# Design review: a nanobody against dynein light chain

The target is a dynein light chain from Plagiorchiida, and the sequence used may be one domain of the protein.

Target sequence: MGEVSAIVEGCTMNDEMLEEAVAVSSEAMQQFTLNKDIAAYVKREFDKKYDKSWHCVVGRDYGSFVTHETEHFVDFRLEGLAFLLFKTV

Starting nanobody: AVQLQASGGGFVQPGGSLRLSCAASGFTRRIPKLGWFRQAPGKEREFVSAISRLINRTYYADSVKGRFTISRDNSKNTVYLQMNSLRAEDTATYYCAALTPGGKKVPSSSEYQYWGQGTQVTVSS

Computed backbone of the complex, before any changes:
């Protein structure tokens, strides 16, 4: 079982939502190889669970700066892959 | 089925130390938060500490901050509670428990689905 811990770079989510973000992202990495497919899976799962509209960026080396809904932002790494996940109206 | 086995309790003088272990087995796909609660005779169970392996976060009751440290084994589903500077009021049966997936109230015992058998900690001269 490939249980991994996230390296959290920035977060305004509560811990339950953060754990869900990491768990869903790990599931996506097990199913897909292309970063765009990983991002799409994570975004769709979060839209289903926490209402629209979520956005997800996945990559290894990028800068980012986004505006997001209060308490609906996380930036973390799993196994060297960076995830940016945030909600807007 | 999830099973939780707490061990390491004992008799210790005030100011002493003990280390509790909780071995967990039977996990499904997600590893839940694992926590410690304690119950003295005639009192309700109270939250002590918990750890999330997925996001590497630790949680402590105010009464134990700075004295107790929760940690986990890298390769096993075992958590430890290092209890230093023990006081008479730390005397209790200590229980290991697993938080219900999706549970938010880490200090609330009603959010924990699985409970181990307790281990007794007695702090007395």
């Amino acid at each position: 079982m490939g249980e991994v811990s996230a390296i959290v770079e920035g977060c305004t989510m509560n811990d339950e939502m953060l754990e869900e973000a990491v768990a869903v992202s790990s599931e996506a990495m097990q199913q897909f190889t292309l970063n765009k497919d990983i991002a799409a899976y994570v975004k769709r799962e979060f839209d289903k669970k926490y209402d629209k509209s979520w956005h997800c960026v996945v990559g290894r080396d990028y800068g980012s700066f986004v505006t997001h809904e209060t308490e609906h932002f996380v930036d973390f790494r799993l196994e060297g892959l960076a995830f940016l996940l945030f909600k807007t109206v | 089925a999830v099973q939780l086995q707490a061990s390491g309790g004992g008799f210790v003088q005030p100011g002493g130390s003990l280390r509790l272990s909780c071995a967990a087995s039977g996990f499904t796909r997600r590893i839940p938060k694992l926590g410690w609660f304690r119950q003295a005779p005639g009192k309700e169970r109270e939250f002590v500490s918990a750890i999330s392996r997925l996001i590497n976060r630790t949680y402590y009751a105010d009464s134990v901050k700075g004295r107790f440290t929760i940690s986990r084994d890298n390769s096993k589903n075992t958590v430890y509670l290092q209890m230093n500077s023990l006081r008479a009021e730390d005397t209790a049966t200590y229980y290991c428990a697993a938080l219900t997936p999706g549970g938010k109230k880490v200090p609330s015992s009603s959010e924990y689905q699985y409970w181990g058998q307790g281990t007794q900690v007695t702090v007395s001269s």

Residues are numbered sequentially along each chain, without an antibody numbering scheme. The site is a target helix and the N-terminal segment beside it. The helix presents acidic Asp15, Glu16, Glu19 and Glu20 around a small nonpolar patch of Leu18, Val22 and Ala23. The neighboring loop and strand, from Glu3 to Val8, offer backbone groups for hydrogen bonding.

The starting nanobody meets the acids with Arg29, Arg30 and Lys33 in CDR1 and Ser52, Arg57 and Tyr59 in CDR2, while its Leu54 and Ile55 cover the patch. Each variant is made from and compared with the parent, meaning the best design so far. All structures and outcomes here are computed predictions, with no affinity measurement behind them.

## The CDR loops along the acidic helix

The first variant, S52E/G102P, ranks lower than the starting design. In the parent, Ser52 hydrogen-bonds to target Glu19, and Gly102 in CDR3 only grazes target Glu16. A glutamate would bring a like charge toward Glu19, and proline could restrict the CDR3 backbone. The variant has no reliable pose to support either explanation, and neither mutation is kept.

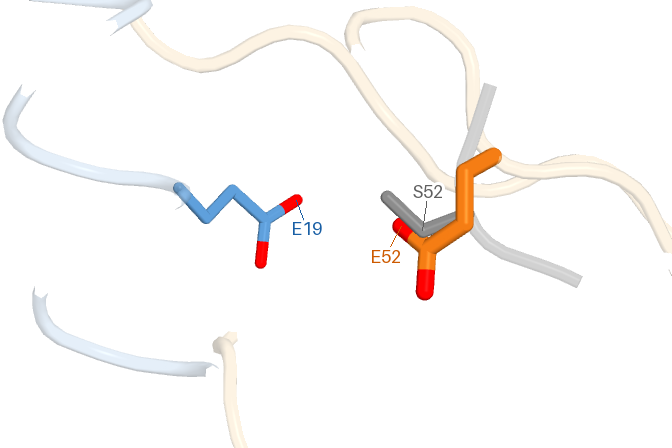
S52E beside target Glu19, with the old side chain in gray, the new one in orange and the target in blue. Each close-up shows one of several predicted models, with close polar atoms joined by dashes; the text goes by what most predictions agree on, which may be fewer bonds.

Computed binding goes down with R30N/K33A/L54Y. The parent's Arg30 forms salt bridges with target Glu20 and Glu27, and its Lys33 forms one with target Glu19. Its Leu54 lies against target Glu19, Val22 and Ala23. Losing two positive charges and putting a ring on the patch could both hurt, but the variant's placement is uncertain and the effects cannot be separated.

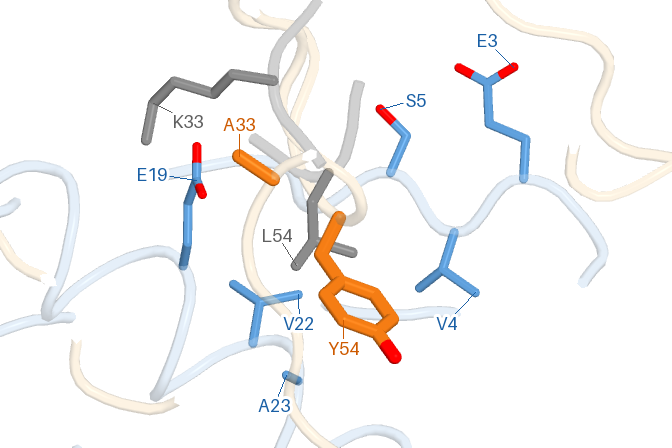
L54Y and K33A, with target Glu3, Val4, Ser5, Glu19, Val22 and Ala23.

L54K/I55K/K104Y is predicted to be very damaging. Both CDR2 residues covering the patch become lysines, including Ile55, which rests on target Asp15, Leu18 and Glu19. The CDR3 lysine touching target Glu16 is also replaced. No dependable complex emerges. Plausibly, even an acidic target does not welcome charge on its nonpolar surface, though K104Y may share the cost.

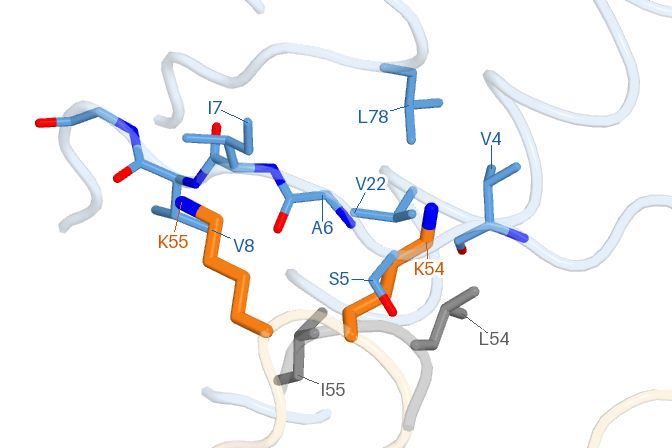
L54K and I55K laid onto the parent's pose, with target Val4 through Glu9, Val22 and Leu78.

On its own, I31S is disfavored by the calculation. Binder Ile31 in CDR1 leans against target Glu3, and serine offers much less surface for such a contact. The isoleucine may also help shape its loop, but where the serine would sit is unresolved.

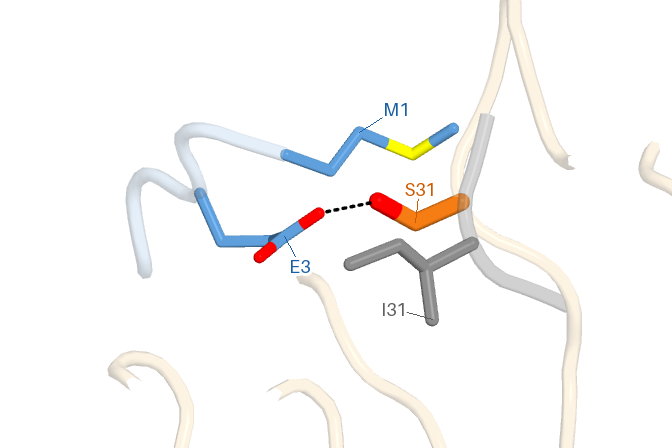
I31S near target Met1 and Glu3.

The variant Y59R is inferior by the score. Binder Tyr59 both lies against target Asp15 and hydrogen-bonds to it. Arginine could in principle form a salt bridge there, yet the variant cannot be placed with confidence. This suggests that the ring and its positioned hydroxyl suit the spot better than a flexible positive charge.

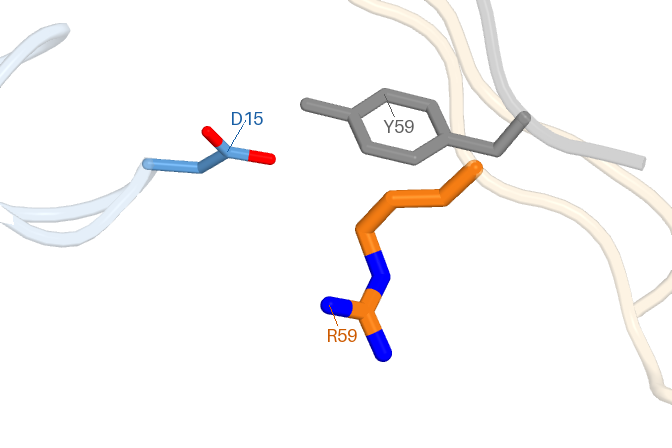
Y59R beside target Asp15.

S52L/L54M/N56D ranks higher and becomes the parent. Binder Leu52 trades the serine's hydrogen bond for packing against target Asp15, Glu16 and Glu19. Met54 keeps the leucine's helix contacts and adds target Met1, while its backbone bonds to target Glu19 in place of Ala6. Asp56 has no steady contact, where the asparagine brushed target Ser5.

Elsewhere, the backbones of binder Arg53 and Ile55 gain hydrogen bonds to target Glu19, which binder Lys33 releases. Binder Arg30 gains a salt bridge to target Glu45 and leaves Ala23. A closer fit of CDR2 around Glu19 may explain the gain, but no single mutation can be credited.

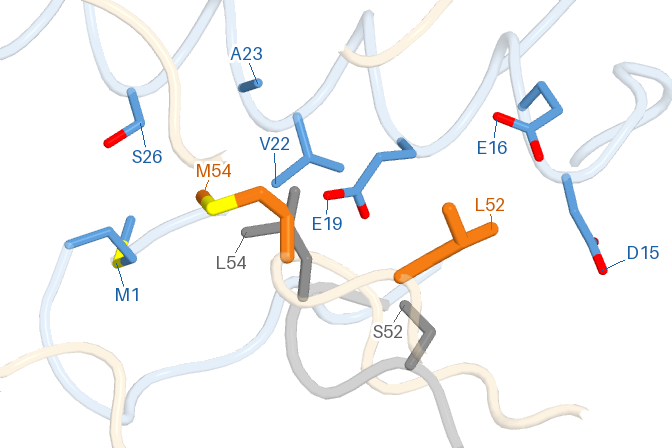
L54M and S52L, with target Met1, Asp15, Glu16, Glu19, Val22 and Ala23.

## The charged flanks and the CDR2 core

R57K/K104N is predicted to be tolerated, ranking about level with the parent, and is not carried forward. Binder Lys57 reproduces the arginine's packing and salt bridge with target Asp15, so either cation seems to serve. Binder position 104 has no lasting target contact before or after the mutation.

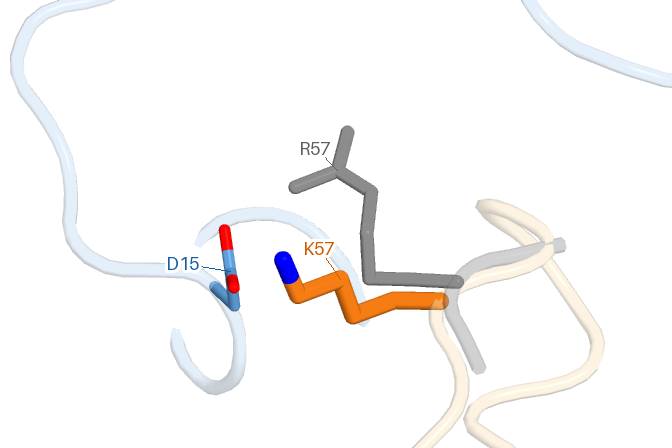
R57K beside target Asp15.

With I55W, computed binding goes down sharply. The parent's Ile55 fits among target Asp15, Leu18, Glu19 and Val22, with its backbone bonded to Glu19. The variant has no trustworthy pose. An indole is probably too large for this space and may push the loop off the helix.

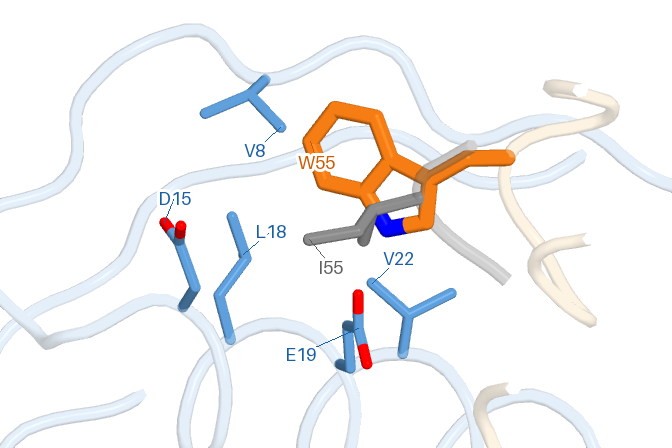
I55W among target Val8, Asp15, Leu18, Glu19 and Val22.

R30H/R53Y/Y59N ranks lower than the parent. Histidine is shorter than arginine and mostly neutral, so it is unlikely to sustain binder Arg30's salt bridges to target Glu20, Glu27 and Glu45. R53Y removes another positive charge near target Glu19, and asparagine may not reach target Asp15 as Tyr59 does. The new contacts are undetermined, and any of the three could contribute.

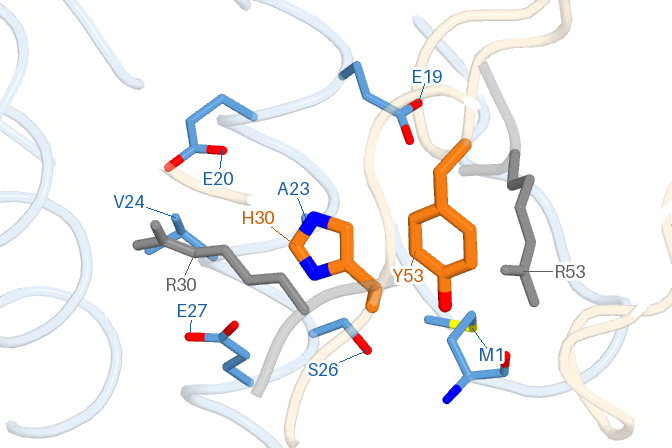
R30H and R53Y laid onto the parent's pose, with target residues including Glu19, Glu20, Ala23 and Glu27.

The combination R29K/R57N/Y59F is strongly disfavored. R29K preserves the charge of a residue lying against target Glu27. The other two mutations remove the groups that bond to target Asp15: the charge of binder Arg57 and the hydroxyl of binder Tyr59. That double loss is a plausible cause, although the model settles on no clear arrangement to confirm it.

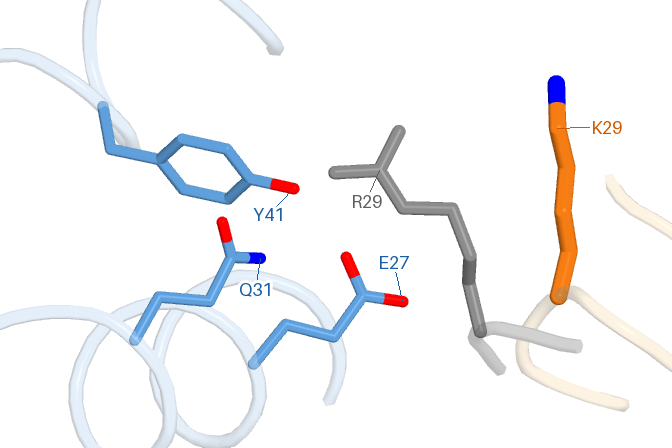
R29K laid onto the parent's pose, with target Glu27, Gln31 and Tyr41.

R30N/M54Y/G102P is far inferior by the score. It removes the arginine that bridges three target glutamates and puts a rigid ring where flexible Met54 lies on the helix. It also constrains a CDR3 glycine that lightly touches target Glu16, Lys49 and Tyr50. Each new residue has appeared in an earlier lower-ranking combination, but with the binding mode uncertain, their shares here are unknown.

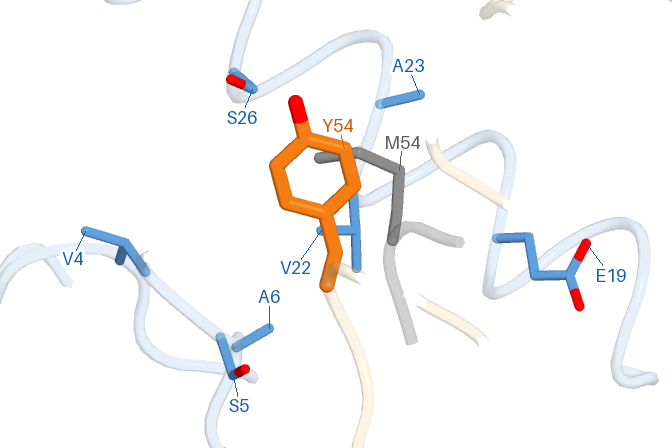
M54Y with target Val4, Ser5, Ala6, Glu19, Val22, Ala23 and Ser26.

For R29V/K33L/R57S, the drop in computed binding is large. In the parent, Arg29 touches target Glu27, Lys33 pairs with target Glu16, and Arg57 pairs with target Asp15. The variant cannot be reliably positioned. Stripping three cations from a face that meets so many acids probably costs much of the electrostatic attraction.

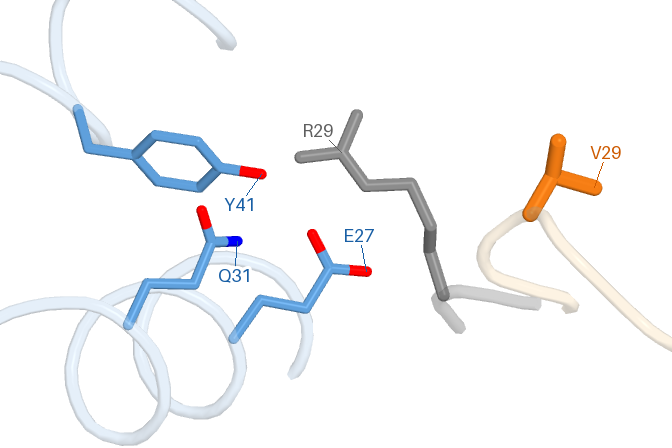
R29V laid onto the parent's pose, with target Glu27, Gln31 and Tyr41.

The single mutation L52H ranks far lower. Binder Leu52 sits against target Asp15, Glu16 and Glu19, whereas the histidine variant has no well-defined pose. Acidic residues also have methylene groups to pack against, and an aliphatic side chain may fit these better than a flat, polar ring.

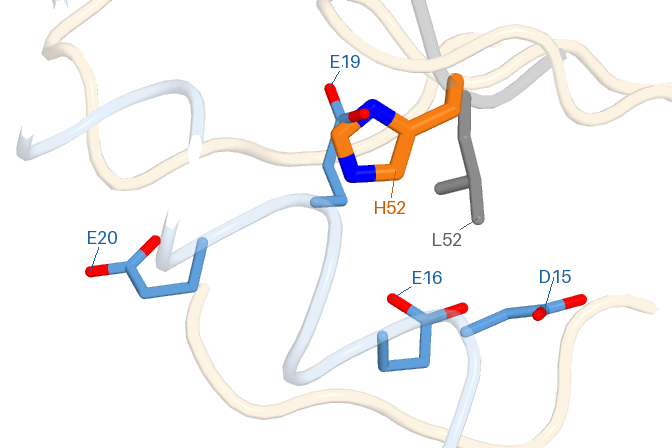
L52H laid onto the parent's pose, with target Asp15, Glu16, Glu19 and Glu20.

T28R/I55V is favored by the calculation, and both mutations pass into the parent. Binder position 28 makes no steady target contact as threonine or arginine. Val55 keeps target Leu18 and Val22 and the backbone bond to Glu19, but gives up packing against Asp15 and Glu19.

The pose shifts. Binder Arg30 returns to target Ala23 and loses Glu45, while binder Lys33 moves from target Glu16 to Asp15. Binder Pro32 now rests against target Glu19, and Met54 stops packing there. The smaller valine may let the loop reseat, and Arg28 may add long-range attraction, but neither effect is isolated.

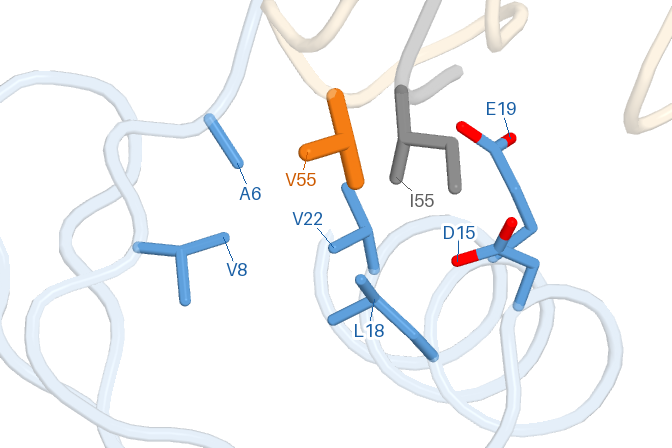
I55V among target Ala6, Val8, Asp15, Leu18, Glu19 and Val22.

## The helix face from Glu19 to Glu27

R30N, now tried alone, is predicted to be highly damaging. The parent's Arg30 lies over target Ala23 and forms a salt bridge with Glu27, whereas asparagine makes only a hydrogen bond to target Glu20. Binder Pro32 also loses target Glu19. Binder Arg29 picks up salt bridges to target Glu20 and Glu27, and Met54 reaches target Val4, without making up the loss. Arginine's reach and charge therefore appear to matter at position 30 itself.

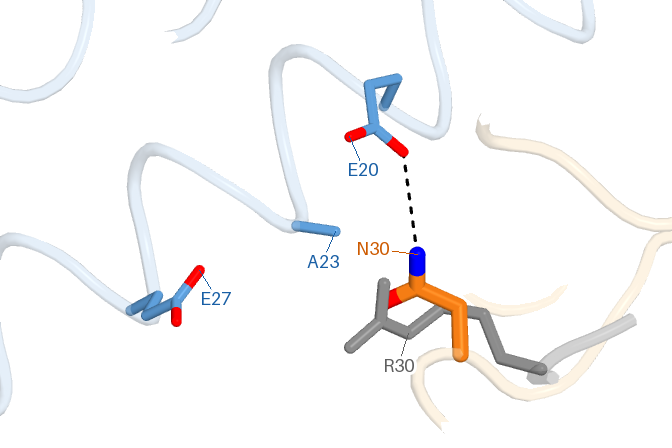
R30N with target Glu20, Ala23 and Glu27.

M54W ranks far below the parent. Binder Trp54 retains the backbone bonds to target Ala6 and Glu19 and the packing on Val22 and Ala23, and it adds packing against Glu19 and Ser26. The only contact lost is between binder Arg30 and target Ala23. Crowding is possible, but the contacts do not explain so large a fall.

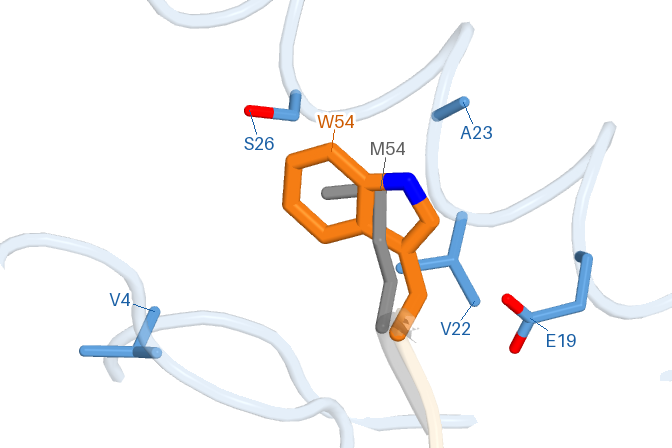
M54W with target Val4, Glu19, Val22, Ala23 and Ser26.

After P32R, computed binding goes down steeply. Binder Pro32 rests against target Glu19, an apparently natural partner for arginine, yet no convincing complex results. Proline may hold CDR1 in a shape that presents Arg30, or the long side chain may simply lack room.

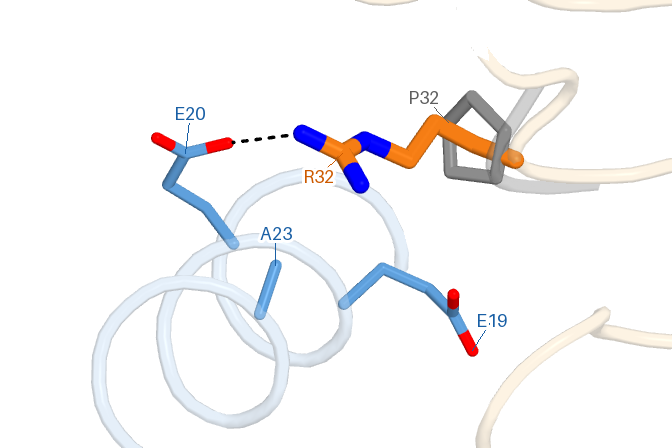
P32R near target Glu19, Glu20 and Ala23.

## The surface around Asp15

Y59V is inferior to the parent by the score. Binder Tyr59's hydrogen bond and packing with target Asp15 both disappear, and valine finds no steady partner. Binder Met54 regains packing against target Glu19, which does not compensate. Valine is probably too short, and together with Y59R this points to a preference for tyrosine's particular geometry.

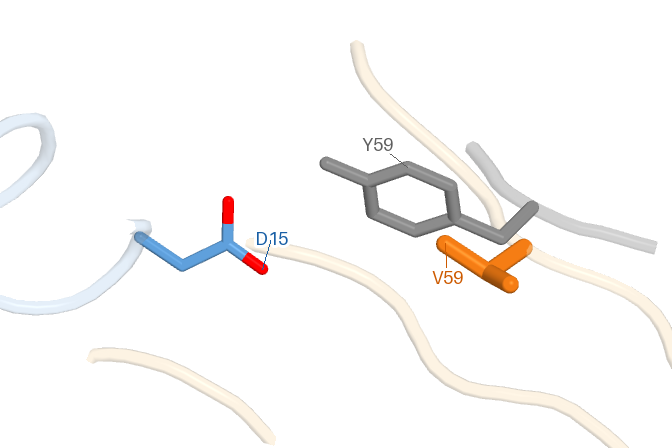
Y59V beside target Asp15.

L52I is predicted to be advantageous and is kept. Binder Ile52 touches target Asp15 and Glu19 just as leucine does, so the differences lie nearby. Binder Arg30 gains packing and a salt bridge with target Glu19, and binder Arg53 exchanges its backbone bond to that residue for packing. Binder Met54 loses its bond to target Glu19 and its contact with Ala23. Branching closer to the backbone may adjust how the loop sits, though the contacts at position 52 do not themselves explain the gain.

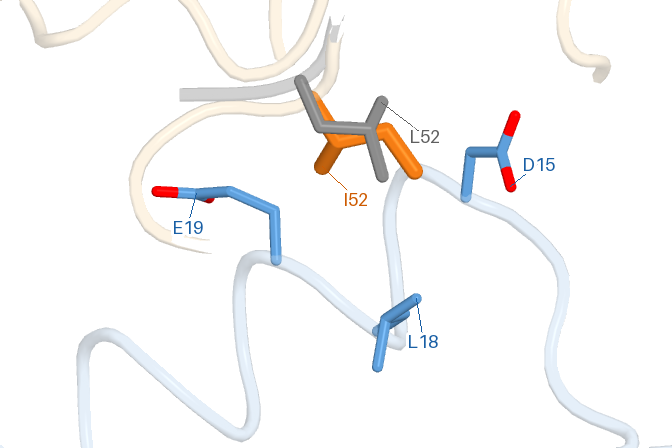
L52I with target Asp15, Leu18 and Glu19.

## The interface as a whole

The best design carries T28R/S52I/L54M/I55V/N56D and ranks far higher than the start. Its interface is predicted with moderate confidence.

Final nanobody: AVQLQASGGGFVQPGGSLRLSCAASGFRRRIPKLGWFRQAPGKEREFVSAIIRMVDRTYYADSVKGRFTISRDNSKNTVYLQMNSLRAEDTATYYCAALTPGGKKVPSSSEYQYWGQGTQVTVSS

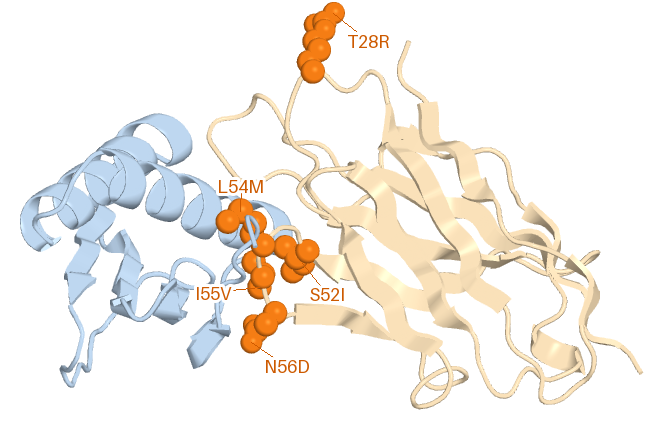
The whole final complex, with the target in pale blue, the binder in pale orange and the side chains that differ from the start as orange spheres.

In this model, binder Arg30, Pro32, Ile52 and Arg53 surround target Glu19, with both arginines forming salt bridges to it. Binder Lys33, Ile52 and Tyr59 hold target Asp15. Binder Val55 covers target Leu18 and Val22, and Arg57 also rests on Leu18. The backbones of binder Met54 and Asp56 pair with that of target Ala6, and Asp56 also contacts target Ile7 and Val8. At the margins, binder Gly102 bonds to target Glu16 and framework Asn74 bonds to target Glu3. Framework Asp73 brings a like charge close to Glu3, a possible liability that remains untested.

The predictions favor a binder with compact nonpolar side chains in CDR2 and well-placed positive charges around them. Single mutations give the clearest support to arginine at 30, proline at 32, isoleucine at 52 and tyrosine at 59, and to isoleucine over serine at 31 in the starting design. Flexible methionine at 54 and small valine at 55 belong to favored combinations, while 57 accepts lysine as well as arginine. The calculation disfavors tryptophan at 54 or 55, histidine at 52, and combinations that put lysines on the nonpolar patch or remove several interface cations. It also argues against adding arginine merely because a target acid is near: at binder positions 32 and 59, shape appears to count for more than charge.